Designing a nanobody against an archaeal NYN domain

The surface this nanobody covers on its target, an archaeal NYN domain-containing protein, is made of one side of a helix, neighbouring strands and the loops beside them. It mixes hydrophobic side chains, charged groups and exposed backbone. Nothing here has been tested at the bench: every structure and every change in binding is a model's prediction.

Target sequence: MRDSVGLIVNGPNVLLKKYNFNLESILNAVKNWGRIVIGKVILNHNAPQKLIETVINHGLEPVIVNGRVDVAFTVEAMKLIYNSKISVLALAVRDAHFLPVLIEAKKAGKEVVIVGPRVLSEVLQNAADKVIILSP

Starting nanobody: QVQLQESGGGLVQPGGSLRLSCAASGDELSEYNGGWYRQSPGKQRELVATINSGGIPYHVYSVKGRFTISRENAKNAWYLQMNSLKPEDTGVYYCHAPPPGRPPSWGQGTQVTVSS

The predicted pose of the binder on its target:
């Protein structure tokens, strides 16, 4: 039986042209850890429509926010952490201030996989069960 | 894998209304997003609207305020209410059910024609 994966992507954090870091690369990396059963991509209100369409076409939910992206990411991540249908939480993030999310996921018994660019915070890398660095 | 069946297309005058239905059958559909795309002759298929399993909709700018996507999880169905139709809304409308991280299922399409 393959593990069930909940994926959440911090769009402004990781979907930047300067990192050449795209949604398909994240999905391909995460699929090695199980079947993605829920996927969400946090976007700010000015996200290009083409990016929103790409998210939708991959079966992920675009979560478009007018406020703080970090708050929305954390709220949606907590929903996945306490979803009993998933065993692996896959986080596509970069910055260390998401460490509390990783800690809560591990306390809830989830395996934590982090996918990020080369500049991924070492604090997050040390806290995750598995780290995937995607580079161009 | 899901099977999708569209209905509700037809010929309508400008300013008129139509309601499209997508009936889905197959495995566990509670986690699927529902959606509608359309294709005008000679153009690429384009997104119209989506609705997640929790009922949160997204509409592209060109139809916002005129079209409303909705969902009936008990019937494994989602709908597109199209009001204030314009000739540029003419096209084949496809329902769309992408599972997370996998290729979407598509319906066969239903024709919508808006002309006097």
């Amino acid at each position: 039986m393959r593990d069930s994966v909940g994926l959440i992507v911090n769009g402004p954090n990781v979907l930047l042209k300067k990192y050449n870091f795209n949604l398909e690369s994240i999905l391909n990396a995460v699929k090695n850890w199980g079947r993605i059963v829920i996927g969400k991509v946090i976007l700010n209100h000015n996200a290009p429509q083409k990016l929103i369409e790409t998210v939708i076409n991959h079966g992920l939910e675009p979560v478009i926010v007018n406020g703080r992206v970090d708050v929305a990411f954390t709220v949606e991540a907590m929903k996945l952490i306490y979803n009993s249908k998933i065993s692996v939480l896959a986080l596509a993030v970069r910055d260390a201030h998401f460490l509390p999310v990783l800690i809560e996921a591990k306390k809830a018994g989830k395996e934590v996989v982090i996918v990020g660019p080369r500049v991924l915070s070492e604090v997050l890398q040390n806290a995750a069960d598995k780290v995937i660095i995607l580079s161009p | 894998q899901v099977q999708l069946q569209e209905s509700g297309g037809g010929l309508v005058q400008p300013g008129g209304s139509l309601r499209l239905s997508c009936a889905a059958s197959g495995d566990e559909l509670s986690e699927y997003n529902g959606g509608w795309y359309r294709q005008s002759p000679g153009k690429q298929r384009e997104l119209v609207a989506t609705i997640n399993s929790g009922g949160i909709p997204y509409h592209v700018y060109s139809v916002k305020g005129r079209f409303t996507i909705s969902r009936e999880n008990a019937k494994n169905a989602w709908y597109l209410q199209m009001n204030s139709l314009k000739p540029e809304d003419t096209g084949v409308y496809y329902c769309h059910a992408p599972p997370p991280g996998r290729p979407p299922s598509w319906g066969q399409g239903t024709q919508v024609t808006v002309s006097s």

Residues are numbered sequentially along each chain, not by an antibody scheme. Replacements are always in the binder, and each design is built on and compared with the incumbent, the best design so far.

Problem: Binder Pro100, in CDR3, rests against target Ile36 and Val37. What does P100Y do?

Solution: Predicted affinity falls sharply, and the model cannot place the binder reliably. Tyrosine may be too large for the site, and the loop also loses proline's rigidity.

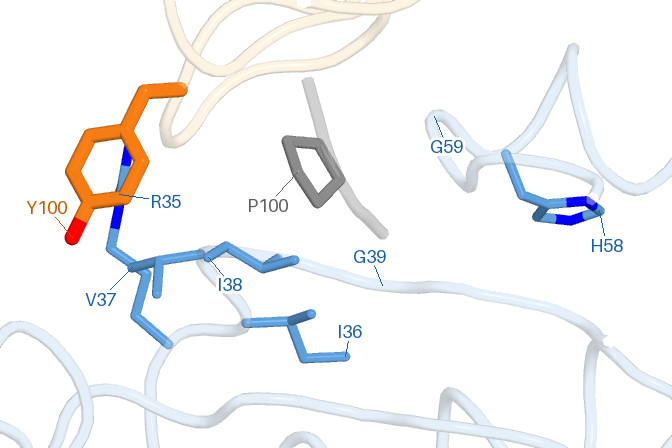
P100Y laid onto the earlier pose near target Ile36, Val37 and Gly59, with the old side chain gray, the new one orange and target residues blue. These views use one predicted model apiece and draw its polar contacts as dashes; the text goes by what most predictions agree on, which may be fewer bonds.

Problem: In CDR2, Asn52 hydrogen-bonds to target Glu61, and Tyr58 lies against target Ile52 and Ile56. In CDR3, Pro99 grazes target His58 and Gly59, and Arg102 sits near the like charge of target Arg35. How do N52I, Y58V, P99V and R102Q fare together?

Solution: The design is far less likely to bind, by the model, and has no dependable pose. Losing a hydrogen-bonding amide and a broad aromatic ring could outweigh any relief of repulsion, but the replacements cannot be judged separately.

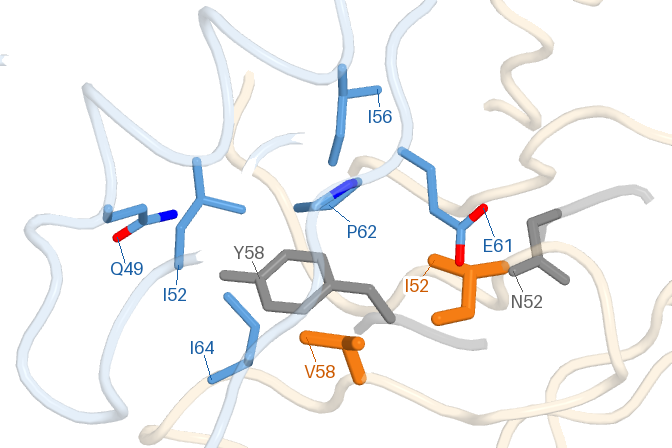
Y58V and N52I with target Ile52, Ile56, Glu61 and Pro62.

Problem: The backbone of Gly101, in CDR3, hydrogen-bonds to target Lys31 and to the backbone of target His58. What follows from G101F?

Solution: A large decrease in predicted affinity follows, with no trustworthy placement. In this version of the loop, those bonds may need a close approach or backbone shape that phenylalanine disturbs.

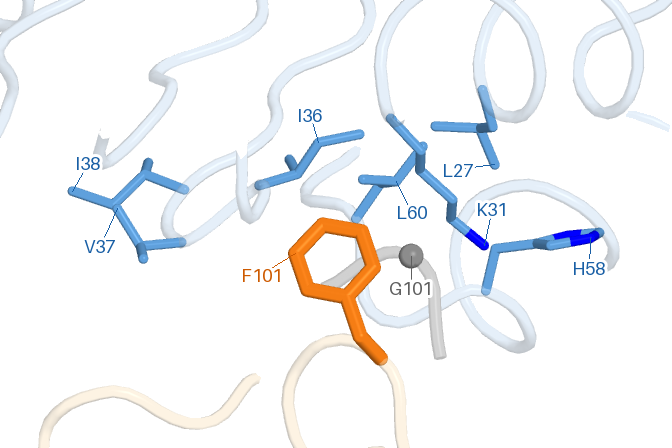
G101F with target Leu27, Lys31, Ile36 and His58.

Problem: Glu31, in CDR1, brushes target Val37, Ile38 and Lys85, while Pro98, in CDR3, contacts target Gly59. Binder Tyr58 and Arg102 are as before. What comes of E31I, Y58R, P98I and R102D?

Solution: Predicted affinity falls. Binder Ile31 meets target Arg35 and Val37, Arg58 bonds to the backbone of target Pro62, Ile98 lies along target Asn57 to Gly59, and Asp102 forms a salt bridge with target Lys31. However, binder position 58 leaves the target's isoleucines, and framework Leu47 leaves target Glu53. The new contacts may not repay that lost cover of the helix.

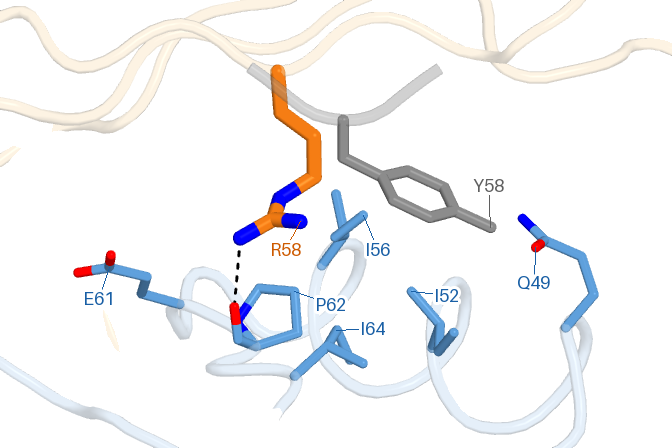
Y58R with target Ile52, Ile56 and Pro62.

Problem: Asn33, in CDR1, hydrogen-bonds to the backbone of target Leu60. What is the effect of N33R?

Solution: Predicted affinity rises, and N33R enters the incumbent. Arginine lies against target Ile56 and forms a salt bridge with target Glu61, while binder His96 gains a hydrogen bond to target Asn57. A long hydrocarbon stem with a positive tip plausibly suits these hydrophobic and acidic neighbours.

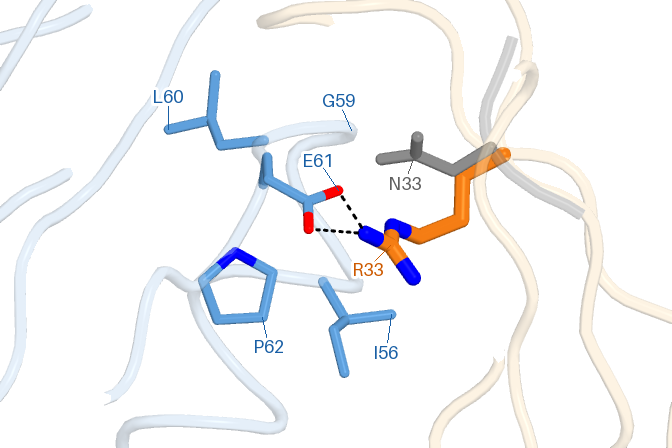
N33R with target Ile56, Leu60 and Glu61.

Problem: Binder Glu31 now pairs with target Arg35, and Arg33 with target Glu61. Binder Pro98 contacts target Gly59, and Pro100 contacts target Ile36 and Val37. What happens with E31F, R33F, P98R and P100G?

Solution: By the model, binding becomes less likely. Binder Phe31 reaches target Ile38, Phe33 covers target Gly59 to Glu61, and Arg98 bonds to the backbone of target Ile56 and Asn57. The salt bridges and the His96 bond disappear, and Gly100 only skims the surface that proline occupied. Any of these losses could contribute.

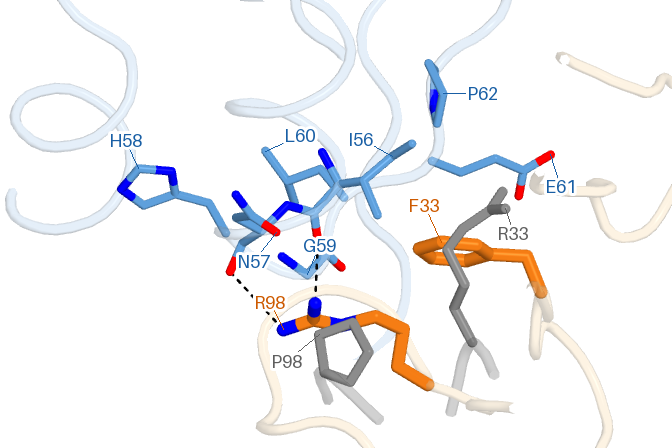
R33F and P98R with the target stretch from Ile56 to Pro62.

Problem: Binder Gly54 and Ile56, in CDR2, make no lasting contact. Pro98 touches target Gly59, and Pro99 grazes target His58 and Gly59. Where do G54D, I56T, P98G and P99R lead?

Solution: Predicted affinity increases, and all four join the incumbent. The new side chains do not explain it: Asp54 is near target Glu76 and Arg99 near target Arg35, both like charges, while Thr56 stays free and Gly98 hardly reaches the target.

Elsewhere, binder Arg33 and Asn52 exchange their bonds to target Glu61 for bonds to the backbone of target Leu60 and Pro62, respectively. The backbone of binder Ser53 now bonds to target Glu61, and the His96 bond is lost. Removing the prolines may let the loops settle differently, though no replacement can be credited alone.

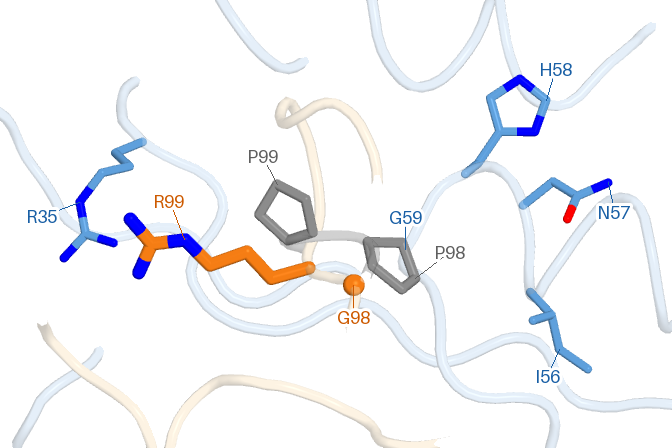
P99R and P98G with target Arg35, Asn57 and Gly59.

Problem: Glu28, in CDR1, forms a salt bridge with target Arg35, and Ser53 bonds to target Glu61 through backbone and side chain. Gly98 skims target Gly59, and Arg99 is near target Arg35. What do E28I, S53G, G98A and R99K bring?

Solution: They bring a steep fall in predicted affinity. Binder Ile28 and Gly53 hold no contact, Ala98 touches only lightly, and Lys99 keeps the like charge. Binder Arg33 loses target Ile56 and Leu60, and Asn52 returns from target Pro62 to Glu61. Disruption of the hydrogen bonds along this strand is a plausible cause.

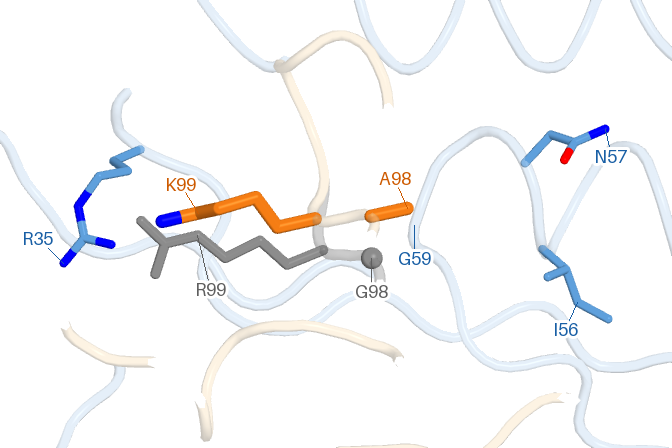
R99K and G98A with target Arg35, Ile56, Asn57 and Gly59.

Problem: Binder Glu28 pairs with target Arg35. What does E28S do alone?

Solution: Predicted affinity holds about level, so the incumbent stays. Serine makes no lasting contact, and the links from binder Glu31 to target Arg35 and from binder Tyr58 to target Gln49 also lapse. These bonds seem to add little, perhaps because water competes for the same groups.

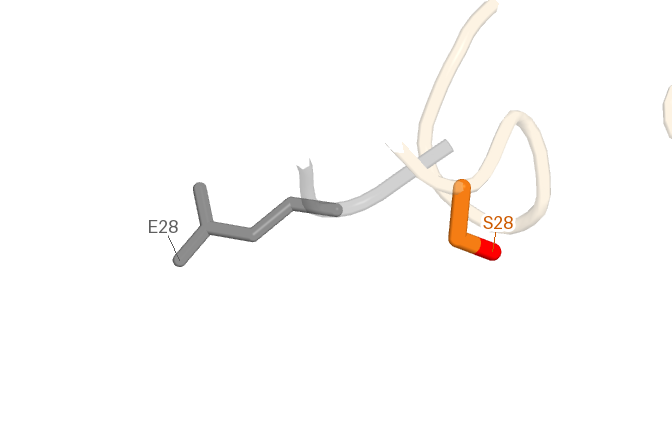
E28S with the old binder laid onto the new pose and no target residue near enough to draw.

Problem: Binder Pro100 now nestles among target Ile36, Ile38, Gly59 and Leu60. How does P100S compare?

Solution: The model makes it much less likely to bind. Serine keeps target Ile38 and bonds to the backbone of target Gly39 and Gly59, but binder Asn52 and Ser53 lose their bonds involving backbone at target Pro62 and Glu61. New hydrogen bonds apparently cannot substitute for a rigid nonpolar ring.

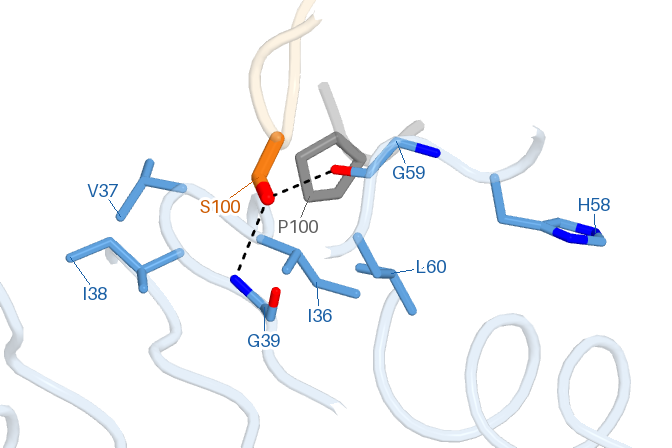
P100S with target Ile36, Ile38, Gly39, Gly59 and Leu60.

Problem: Pro104, in CDR3, has no persistent contact with the target. What is the result of P104A?

Solution: Predicted affinity is essentially unchanged, and the incumbent remains. Alanine also stays clear of the target, and the loop seems not to need a ring here.

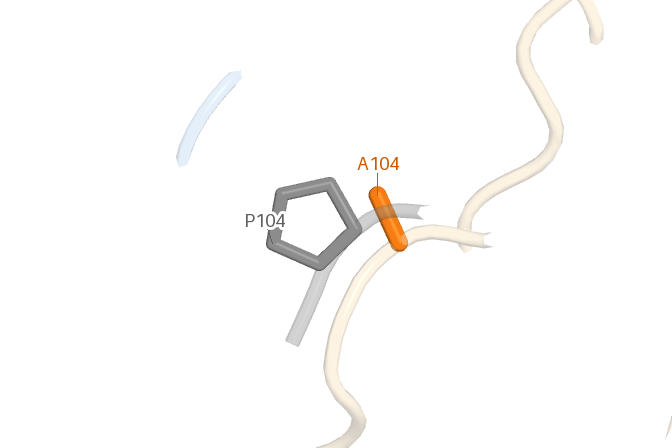
P104A, with no target residue near enough to draw.

Problem: Binder Arg33 touches target Ile56 and bonds to the backbone of target Leu60. What does the reversal R33N do?

Solution: The design is about as likely to bind, by the model, and Arg33 is retained. Asparagine bonds to the backbone of target Gly59 and Leu60. Binder Gly101 and Pro104 gain contact with target His58 and Asn57, while the links to target Arg35 and Gln49 drop away. Arginine's earlier advantage may have depended on the Glu61 salt bridge, which the incumbent already lacks.

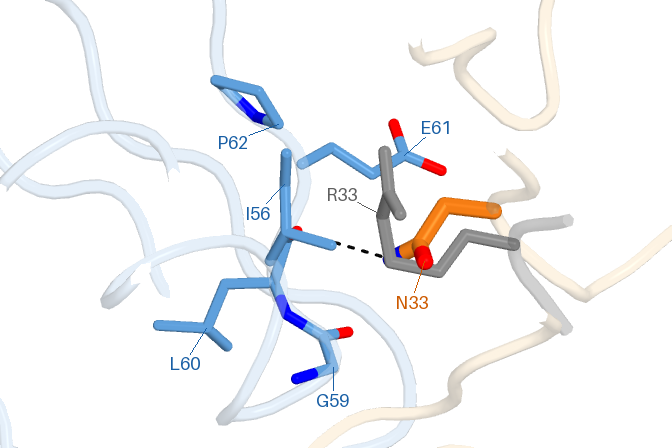
R33N with target Ile56, Gly59, Leu60 and Glu61.

Problem: With binder Pro100 among target Ile36, Ile38, Gly59 and Leu60, what does P100N do?

Solution: Predicted affinity decreases greatly. Asparagine lies along target Ile36 to Ile38 and bonds to the backbone of target Val37, but leaves target Gly59 and Leu60. Binder Arg33 loses target Ile56, and the Arg35 salt bridges go. A polar group again seems ill suited to this mostly nonpolar spot.

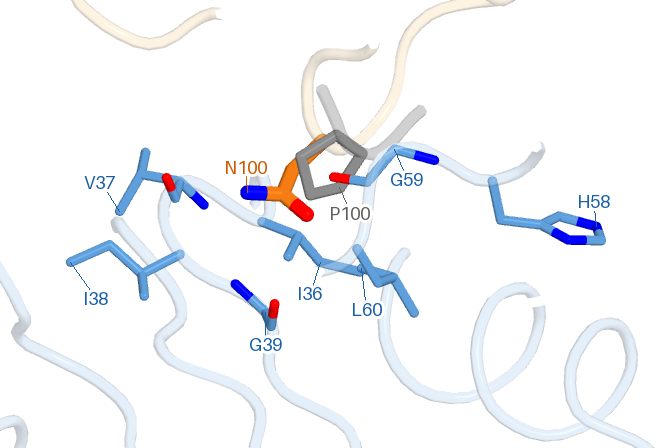
P100N with target Ile36, Val37, Ile38 and Leu60.

Problem: Binder Pro100 has those same target neighbours. How does P100I fare?

Solution: Predicted affinity falls, though less than with serine or asparagine. Isoleucine contacts target Ile36, Val37, Gly59 and Leu60 and forms a backbone bond with target Gly59, while the links to target Arg35 and Gln49 vanish. Hydrophobicity probably recovers part of proline's contribution, with shape or rigidity accounting for the rest.

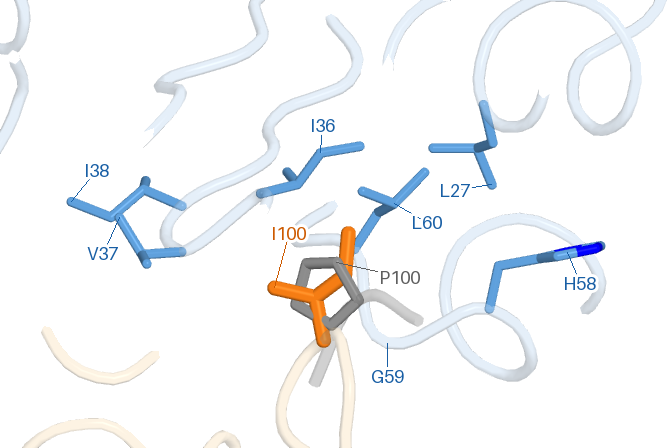
P100I with target Leu27, Ile36, Val37, Gly59 and Leu60.

Problem: In the incumbent, binder Gly101 only brushes target Lys31 and His58. What comes of G101H?

Solution: Predicted affinity hardly moves, and glycine stays. Histidine settles against target Leu27, Lys31 and Ile36, while binder Glu28 loses its salt bridge. A ring can therefore fit here. The contrast with phenylalanine could reflect histidine's polarity or the altered loop, which already lacks the backbone bonds at this position.

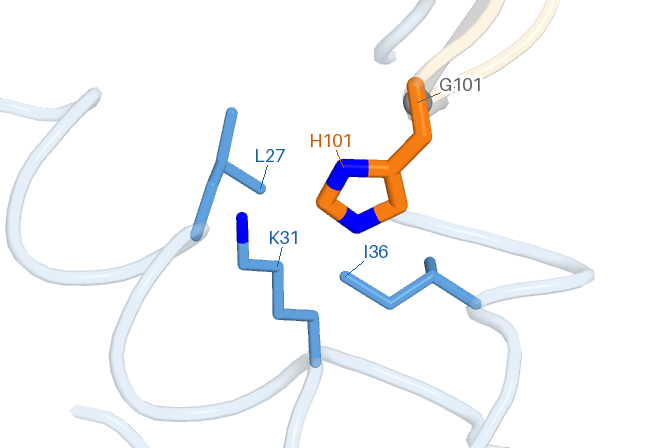
G101H with target Leu27, Lys31 and Ile36.

Problem: Binder Glu31 pairs with target Arg35, and Thr50, in CDR2, contacts target Ile56. Asn52 lies against target Glu61 and bonds to the backbone of target Pro62, and Gly101 skims target Lys31 and His58. What do E31A, T50A, N52F and G101R do?

Solution: Binding is far less likely, by the model, which finds no convincing pose. Phenylalanine cannot make asparagine's side-chain bond, alanine offers the helix less surface, and arginine might repel target Lys31. Which matters most is unresolved.

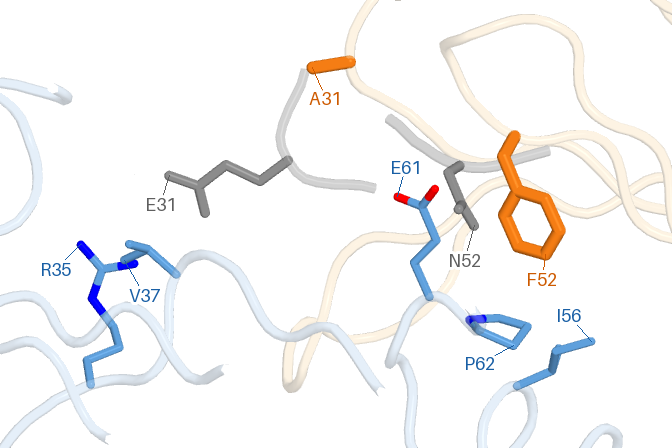
N52F and E31A with target Arg35, Val37, Glu61 and Pro62.

Problem: Binder Arg33 contacts target Ile56 and the backbone of target Leu60. What is the effect of R33V?

Solution: Predicted affinity rises, and R33V is carried forward. Valine sits against target Ile56 and Glu61, and binder His96 also closes onto target Ile56. The Leu60 bond, the Arg35 salt bridges and the Gln49 bond are all given up. A compact hydrophobic side chain probably allows a snugger fit around the target's isoleucine.

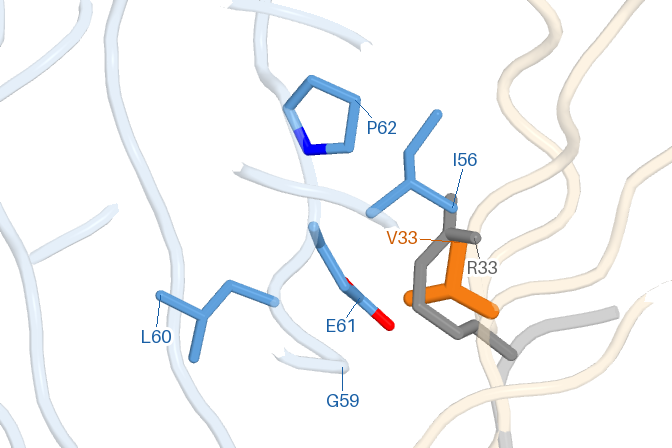
R33V with target Ile56, Leu60 and Glu61.

Problem: Binder Pro104 now grazes target Asn57. What does P104S do?

Solution: Predicted affinity stays much the same, and the incumbent is kept. Serine bonds to the backbone of target Asn57, a gain that may be offset by the cost of shedding water.

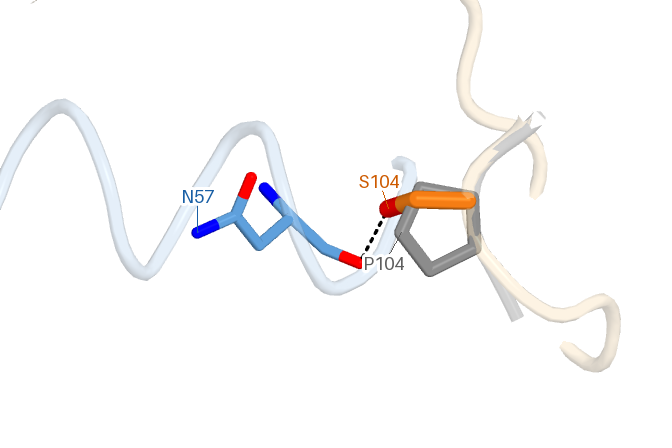
P104S with target Asn57.

The best design overall carries N33V, G54D, I56T, P98G and P99R relative to the start. Its predicted affinity is far higher, and the model is confident of its interface.

Final nanobody: QVQLQESGGGLVQPGGSLRLSCAASGDELSEYVGGWYRQSPGKQRELVATINSDGTPYHVYSVKGRFTISRENAKNAWYLQMNSLKPEDTGVYYCHAGRPGRPPSWGQGTQVTVSS

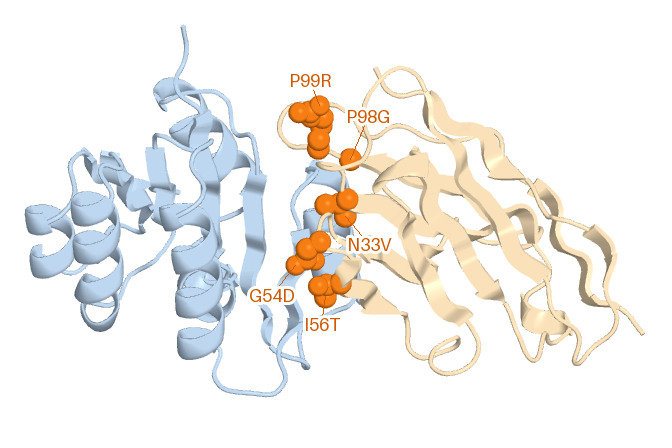
The final complex, with the target pale blue, the binder pale orange and side chains that differ from the start as orange spheres.

The predictions favor close, largely nonpolar cover of the target's helix. Binder Val33, Leu47, Thr50 and His96 surround target Ile56, with compact valine preferred at position 33. The ring of binder Tyr58 covers target Ile52 and Ile64. At the helix, framework Val60 also touches target Gln49, and framework Tyr37 bonds to target Asn57.

Along the strand, the model favors small hydrogen-bonding residues: binder Asn52 for the backbone of target Pro62, and Ser53 for target Glu61. The evidence for these, as for binder Tyr58 and the favored Gly98 and Arg99, comes only from combined replacements.

The clearest preference is for proline at binder position 100, against target Ile36, Gly59 and Leu60. Polar or aromatic replacements there are best avoided, and even isoleucine lowers predicted affinity. Binder position 104 is tolerant, while bulk at 101 calls for caution. Salt bridges to target Arg35 appear dispensable, and the predictions give no reason to trade nonpolar fit for extra polar bonds.